The target was a rhodanese domain protein from Eubacteriales, possibly a single domain of a longer chain. Its site was a mostly helical surface with hydrophobic side chains bordered by charged ones.

Target sequence: MNEFRNINVNELEDIMDKINLIDIREKDEYELKSLKYTKNIPMHELLENYDDYLNTDEEYYLICETGRRSFITAAELADAGYRVINVSGGTSGYLGEKLN

The starting design was an 88-residue helical minibinder: MSRAELRRAIWERLERLGRSNTESVEELQEALAQILELTGRGDVRGAIEFIETAENPFVRFFLLYQLAKRLEARGEDPEEVERHMRAQ

This is the structural model for those sequences.
Amino acid sequence: MNEFRNINVNELEDIMDKINLIDIREKDEYELKSLKYTKNIPMHELLENYDDYLNTDEEYYLICETGRRSFITAAELADAGYRVINVSGGTSGYLGEKLN
Amino acid sequence: MSRAELRRAIWERLERLGRSNTESVEELQEALAQILELTGRGDVRGAIEFIETAENPFVRFFLLYQLAKRLEARGEDPEEVERHMRAQ
Repeated sequence: MNEFRNINVNELEDIMDKINLIDIREKDEYELKSLKYTKNIPMHELLENYDDYLNTDEEYYLICETGRRSFITAAELADAGYRVINVSGGTSGYLGEKLN
Repeated sequence: MSRAELRRAIWERLERLGRSNTESVEELQEALAQILELTGRGDVRGAIEFIETAENPFVRFFLLYQLAKRLEARGEDPEEVERHMRAQ
């Protein structure tokens, strides 16, 4: 089993524009409120097609509403050999201003 | 049902259960570490018993799924664990 880290969304403030940050929520959730510098790839699309979206040579941060869906997704992707980090707290826990 | 269809069904259930707001990511990580410890010493029954103490159905189902995957990766039969998953 491959491990992955968790990082709180508010710890990303200074690096958000320098990382691969994937919002795995559905499109309607993303359109209502989402962090800047993110790419929206819904959980089911990502898990079914990760070879099309991800490279094993890169590191990806996964964010959802509260951190639970992204935790599940990180567990699956880490087992598939990808370097992933779960963003705990999610969009609803973000206290900053870098919103779309 | 193919293996891929089974995984999709598991992911859909986990997504639905994970929308509940009942436990922290830190609690999930600690529980997973306990499963790794128990299975690392061959105590699969102890891992199942530990999972059954969780009151949150998301936690139970997630941990059972992780346990089944771990058994399969080690060449062990996950059938008992999968029966517990179906009983959820």

All structures and binding effects described here were predicted by computation, and none was measured.

In the starting model, the binder's first, second and fourth helices gathered around target F71 and I72. Binder Y65 and K69 met an acidic edge formed by target E76 and D79, while the end of the first helix lay near the target's basic R68 and R69. Each step applied one or more swaps to the current lead, the best design up to that point, and was compared with it.

The first step, F58L, replaced a phenylalanine in the binder's fourth helix that rested against target I72. The swap was predicted to be beneficial and was kept. L58 made no lasting contact with the target, but the first helix settled differently: binder L17 gained contact with target I72, L14 with target E76, and R19 with target R69, while binder E15 and G18 lost their links to target R69 and R68. Removing the ring may have allowed this adjustment.

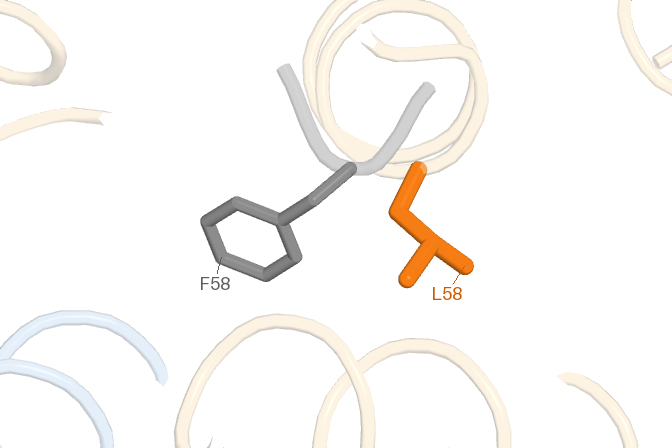
F58L is shown with the old binder laid onto the new pose, the old side chain gray and the new one orange; target residues, blue in close-ups, are too distant to appear. Here and below, any dashes link polar atoms that lie close in one sampled model; the text counts only contacts that most of the models share.

Next came Q29E in the second helix, where the glutamine hydrogen-bonded to target N6 and touched F71. Predicted binding was essentially unchanged, and the current lead stayed. Glutamate made the same contacts, which suggests that shape and hydrogen bonding mattered more here than charge.

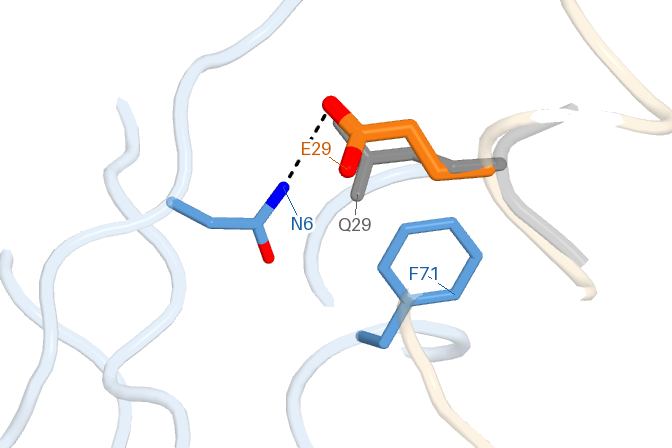
Q29E is shown with target N6 and F71.

K69Y exchanged a fourth-helix lysine that formed salt bridges with target E76 and D79. The result was a large predicted loss, and the variant could not be placed reliably on the target. Losing a positive charge beside two acids, or having to fit a bulky ring there, could account for it.

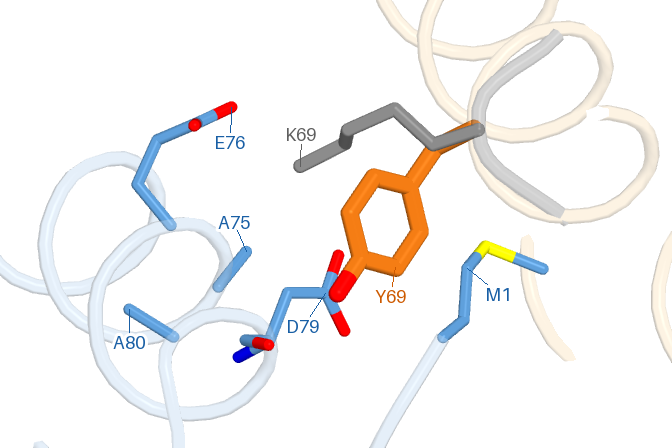
K69Y is overlaid on the earlier pose near target A75, E76 and D79.

L14W/Y65H altered two helices. Binder L14 lay against target I72 and E76, and binder Y65 both touched and hydrogen-bonded to that glutamate. Predicted affinity was far lower, with no dependable model of the complex. Tryptophan may have crowded the interface, and the shorter histidine may have missed the hydrogen bond, but their effects could not be separated.

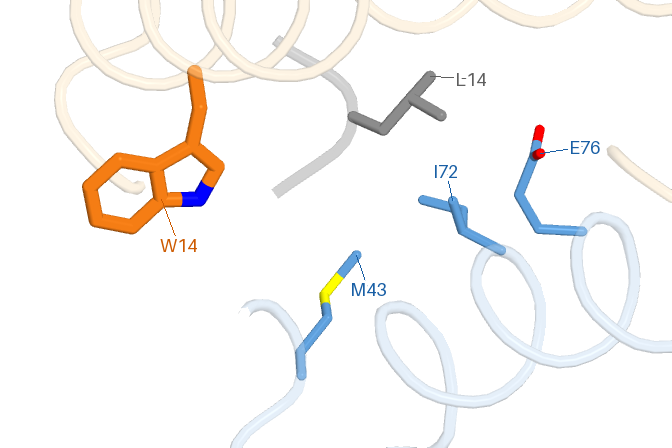
L14W is overlaid on the earlier pose among target M43, I72 and E76.

The following step, L17V/R19E, changed the end of the first helix. L17 contacted target I72, while R19 formed a salt bridge with target E29 and lay against the like-charged R69. Together the swaps were predicted to destabilize the complex greatly. E19 gained a salt bridge to target R69 and hydrogen bonds to T66, yet V17 no longer held against I72, and binder S20 lost its backbone hydrogen bond to target R68. The new polar contacts apparently could not make up for what was given away.

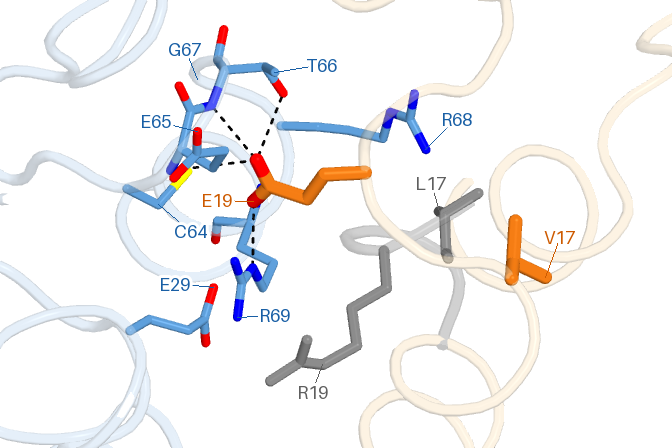
L17V/R19E is shown with target residues including E29, T66, R68 and R69.

R8V/R19F replaced two first-helix arginines: R8, which only grazed target E48, and R19, the partner of target E29. Predicted binding was sharply reduced, and the binding arrangement became uncertain. Putting hydrophobic groups in such charged surroundings was a plausible cause, though neither swap was tested alone.

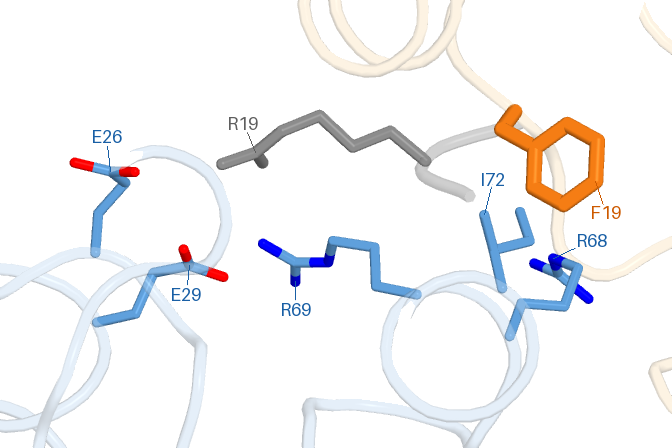
R19F is overlaid on the earlier pose near target E26, E29, R68 and R69.

In R19I/L32A, the same R19 changed along with a second-helix leucine that leaned on target F71. This pair was predicted to be strongly deleterious, and no trustworthy placement emerged. Isoleucine cannot form a salt bridge and alanine offers little surface to an aromatic ring, so either could have contributed.

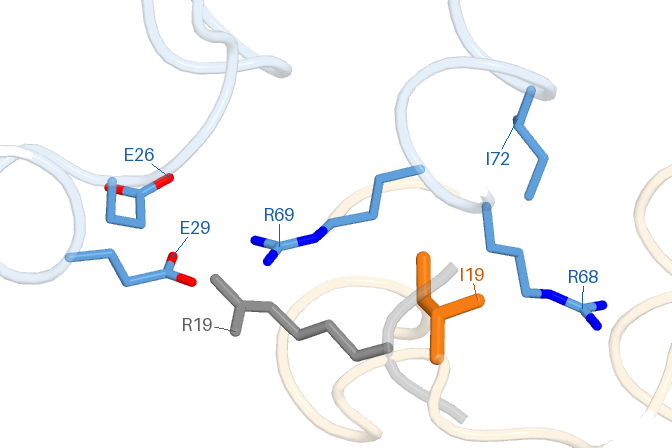
R19I is shown with target E26, E29, R68, R69 and I72.

Q66Y replaced a fourth-helix glutamine that touched target M1. A large predicted loss followed. Tyrosine still reached M1, but binder I35 lost contact with that methionine, and binder L14 with target E76. The ring may have nudged the helices out of position, although these modest changes do not fully explain so large an effect.

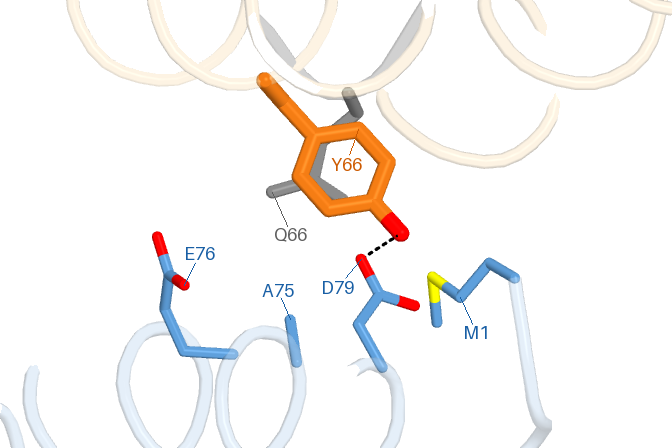
Q66Y is shown beside target M1, A75, E76 and D79.

E12R/Q66K combined another swap of the glutamine beside target M1 with one at E12, a first-helix position without a persistent target contact. Predicted affinity was higher, and this variant became the current lead. K66 kept the M1 contact, hydrogen-bonded to the backbone of target A75 and formed salt bridges with E76 and D79, while binder K69 let go of D79. R12 made no stable contact. Both swaps added positive charge, which probably suited this acidic target, but neither could be credited alone.

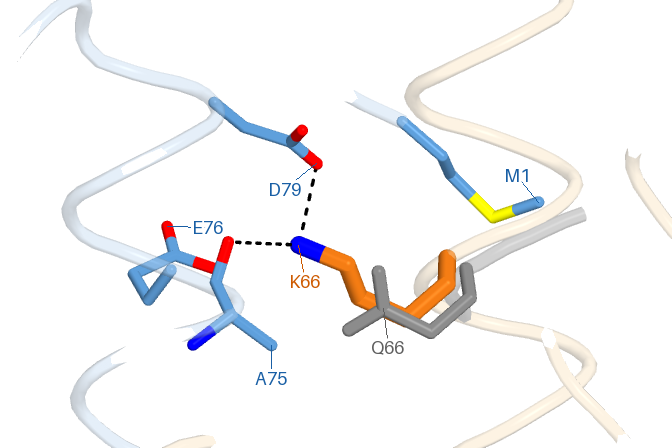
Q66K is shown beside target M1, A75, E76 and D79.

R41G/K66Q then removed that lysine, with its bridges to target E76 and D79, and a second-helix arginine that had no regular target partner. The combination was predicted to be neutral and was not adopted. Q66 touched only target M1, but binder K69 regained D79 and binder E15 reached target H44. The two lysines may therefore have been able to cover for one another, a caution against assigning the previous gain to K66 simply because its contacts looked attractive.

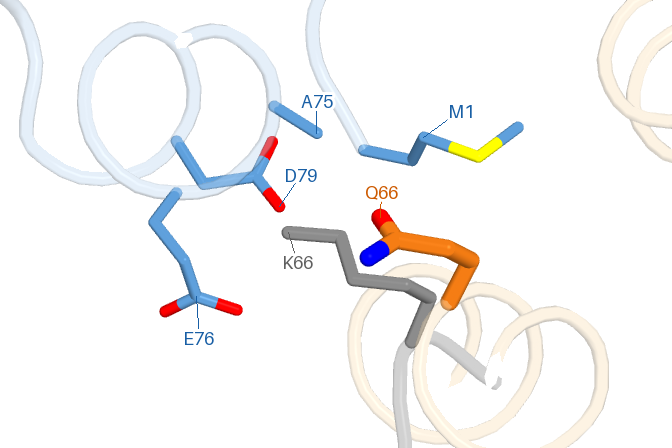
K66Q is shown with target M1, A75, E76 and D79.

E15A/R41G repeated the swap at the noncontacting R41 and shortened E15, a first-helix residue that touched target M43 and sat near the like-charged E26. Predicted binding fell steeply. A15 scarcely reached M43. Since R41G had been tolerated in another pairing, lost packing at position 15 seemed the likelier cause, though glycine might also have weakened its helix.

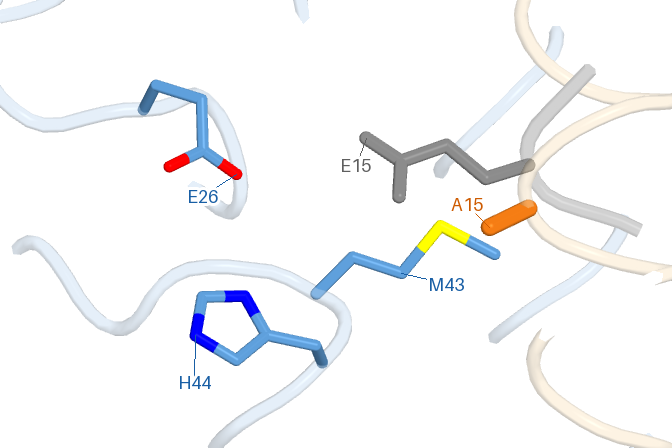
E15A is shown near target E26, M43 and H44.

With E15D/L17R, the glutamate beside target M43 changed together with L17, which lay against target I72 and made a backbone hydrogen bond to R68. The predicted loss was large, leaving no reliable bound structure. Aspartate would keep the negative charge with less reach, and arginine would bring a positive charge to a hydrophobic spot beside target R68; either might have been costly.

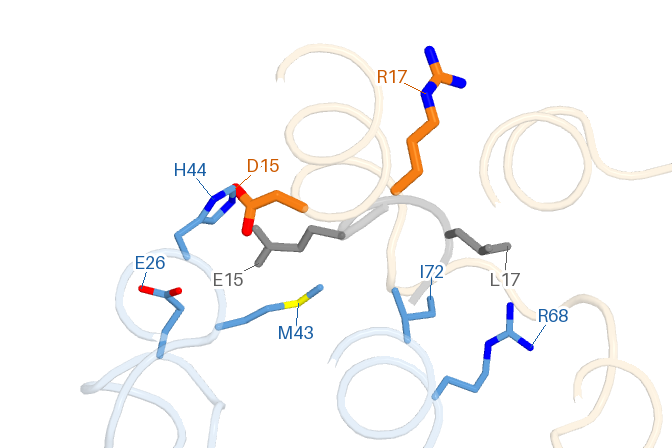
E15D/L17R is overlaid on the earlier pose with target E26, M43, H44, R68 and I72.

W11Y/E15L changed positions about one turn apart on the first helix. W11 contacted target L47 and E48, and E15 still lay by target M43 and E26. These swaps were predicted to stabilize the complex, and both were carried forward. Y11 retained the L47 contact and hydrogen-bonded to target E76, while L15 nestled against M43 and H44. Elsewhere, binder R7 gained a hydrogen bond to the backbone of target L47, and binder R19 lost its bridge to target E29. The tyrosine hydroxyl and the exchange of a repelled acid for a hydrophobic side chain may both have helped.

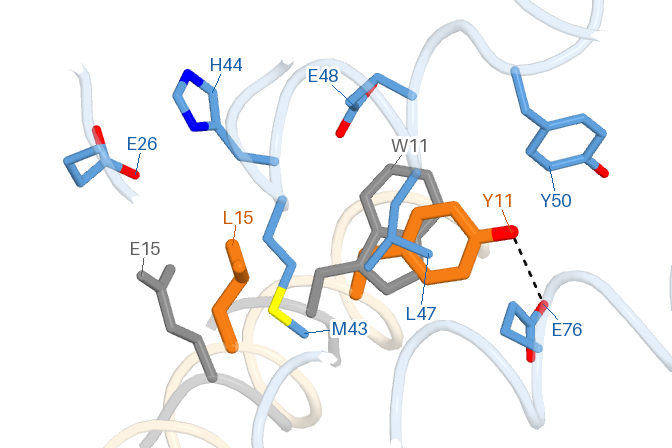
W11Y/E15L is shown with target residues including M43, H44, L47 and E76.

S20D/R70W involved a loop serine that hydrogen-bonded to target R68 through both backbone and side chain, and a fourth-helix arginine touching target M1. Predicted binding was reduced. D20 kept only the backbone bond, despite a charge complementary to R68. W70 still touched M1, but binder I35 and L36 lost contact with target M1 and E3, respectively. The cost may have come from the missing serine bond or from disturbed packing at the target's N-terminus.

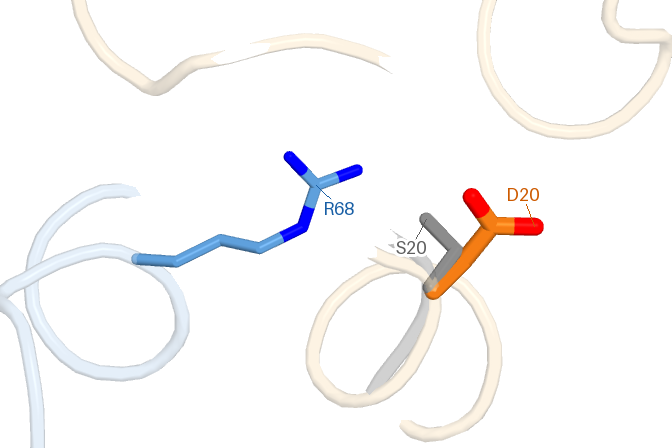
S20D is shown next to target R68.

L14Y/L17D replaced both first-helix leucines that pressed against target I72. The pair was predicted to be highly deleterious, and the binder's position could not be established. A larger, more polar ring and a short acid were probably poor partners for that hydrophobic surface.

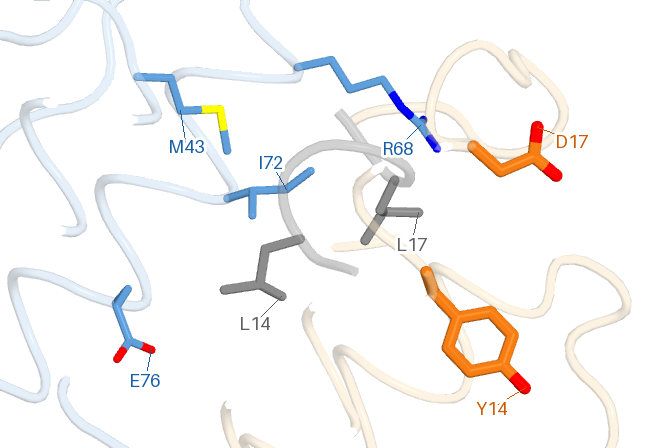
L14Y/L17D is overlaid on the earlier pose with target M43, R68, I72 and E76.

L17A trimmed just the leucine beside target I72 and R68. Predicted affinity was much lower, with no convincing bound arrangement. Alanine can still make backbone hydrogen bonds and favors helices, so this single swap pointed to the leucine side chain itself. A need for its hydrophobic reach would also fit the losses in pairs containing valine, arginine or aspartate here.

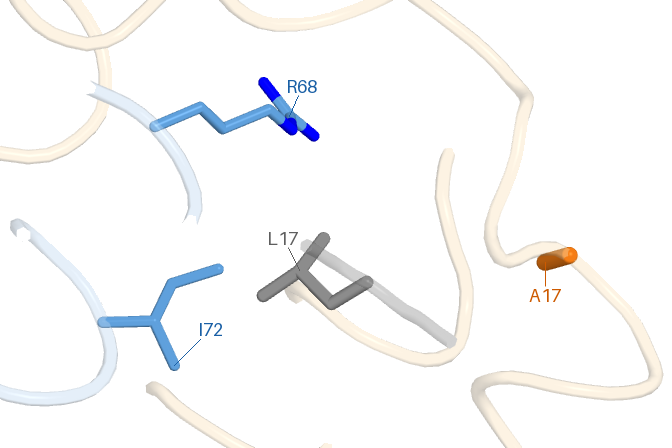
L17A is overlaid on the earlier pose beside target R68 and I72.

K66F exchanged the lysine that touched target M1 and A75 and bridged to E76 and D79. It brought a large predicted loss. F66 retained only the M1 contact, and binder I35 and L36 lost contacts at the target's N-terminus, even as binder E23 and K69 gained salt bridges to target R68 and E76. Because glutamine had been tolerated here and tyrosine had not, aromatic bulk seemed a better explanation than lost charge alone.

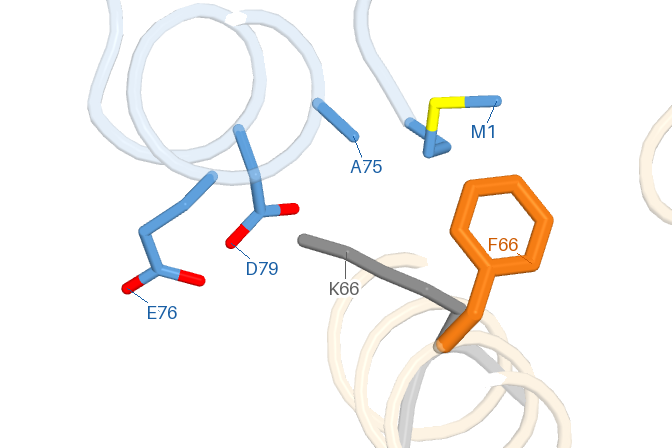
K66F is shown with target M1, A75, E76 and D79.

The best design overall carried W11Y/E12R/E15L/F58L/Q66K. Its interface was modelled with confidence, and its predicted binding was greatly improved over the start.

Final sequence: MSRAELRRAIYRRLLRLGRSNTESVEELQEALAQILELTGRGDVRGAIEFIETAENPLVRFFLLYKLAKRLEARGEDPEEVERHMRAQ

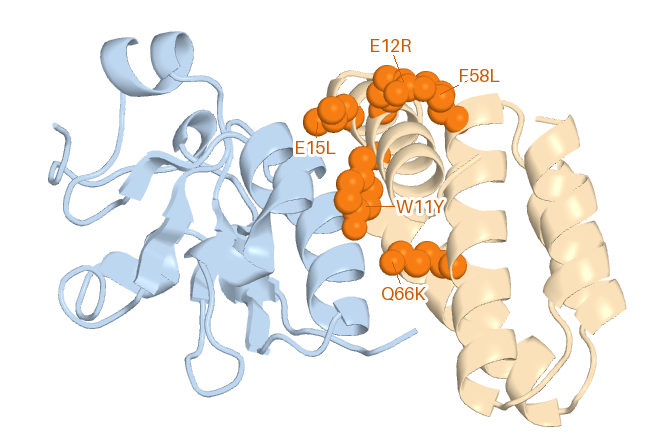
The whole final complex is shown with the target pale blue, the binder pale orange and side chains that differ from the start as orange spheres.

For this target, the predictions favored a closely fitted hydrophobic center. Binder L14 and L17 covered target I72, while binder V25, L28, L32 and F62 surrounded target F71. The clearest evidence was for leucine at position 17; several of the others were never varied. At binder position 58, leucine was preferred to phenylalanine even without a direct contact. Toward target M43, H44 and L47, the favored pair was leucine at 15 and tyrosine at 11.

Around that center, the predictions favored hydrogen-bond donors and flexible positive side chains facing target E76 and D79, supplied in the final model by binder Y11, Y65 and K66. Glutamine also appeared acceptable at 66 with K69 nearby. Binder S20 suited target R68, and either glutamine or glutamate at binder position 29 served target N6.

The predictions argued against aromatic rings at binder positions 66 and 69 and against shortening L17. Less directly, because the evidence came from paired swaps, they disfavored large rings at 14, short side chains at 15, charges at 17 and replacement of R19. New salt bridges were no guarantee of a predicted gain when hydrophobic packing was lost along the way.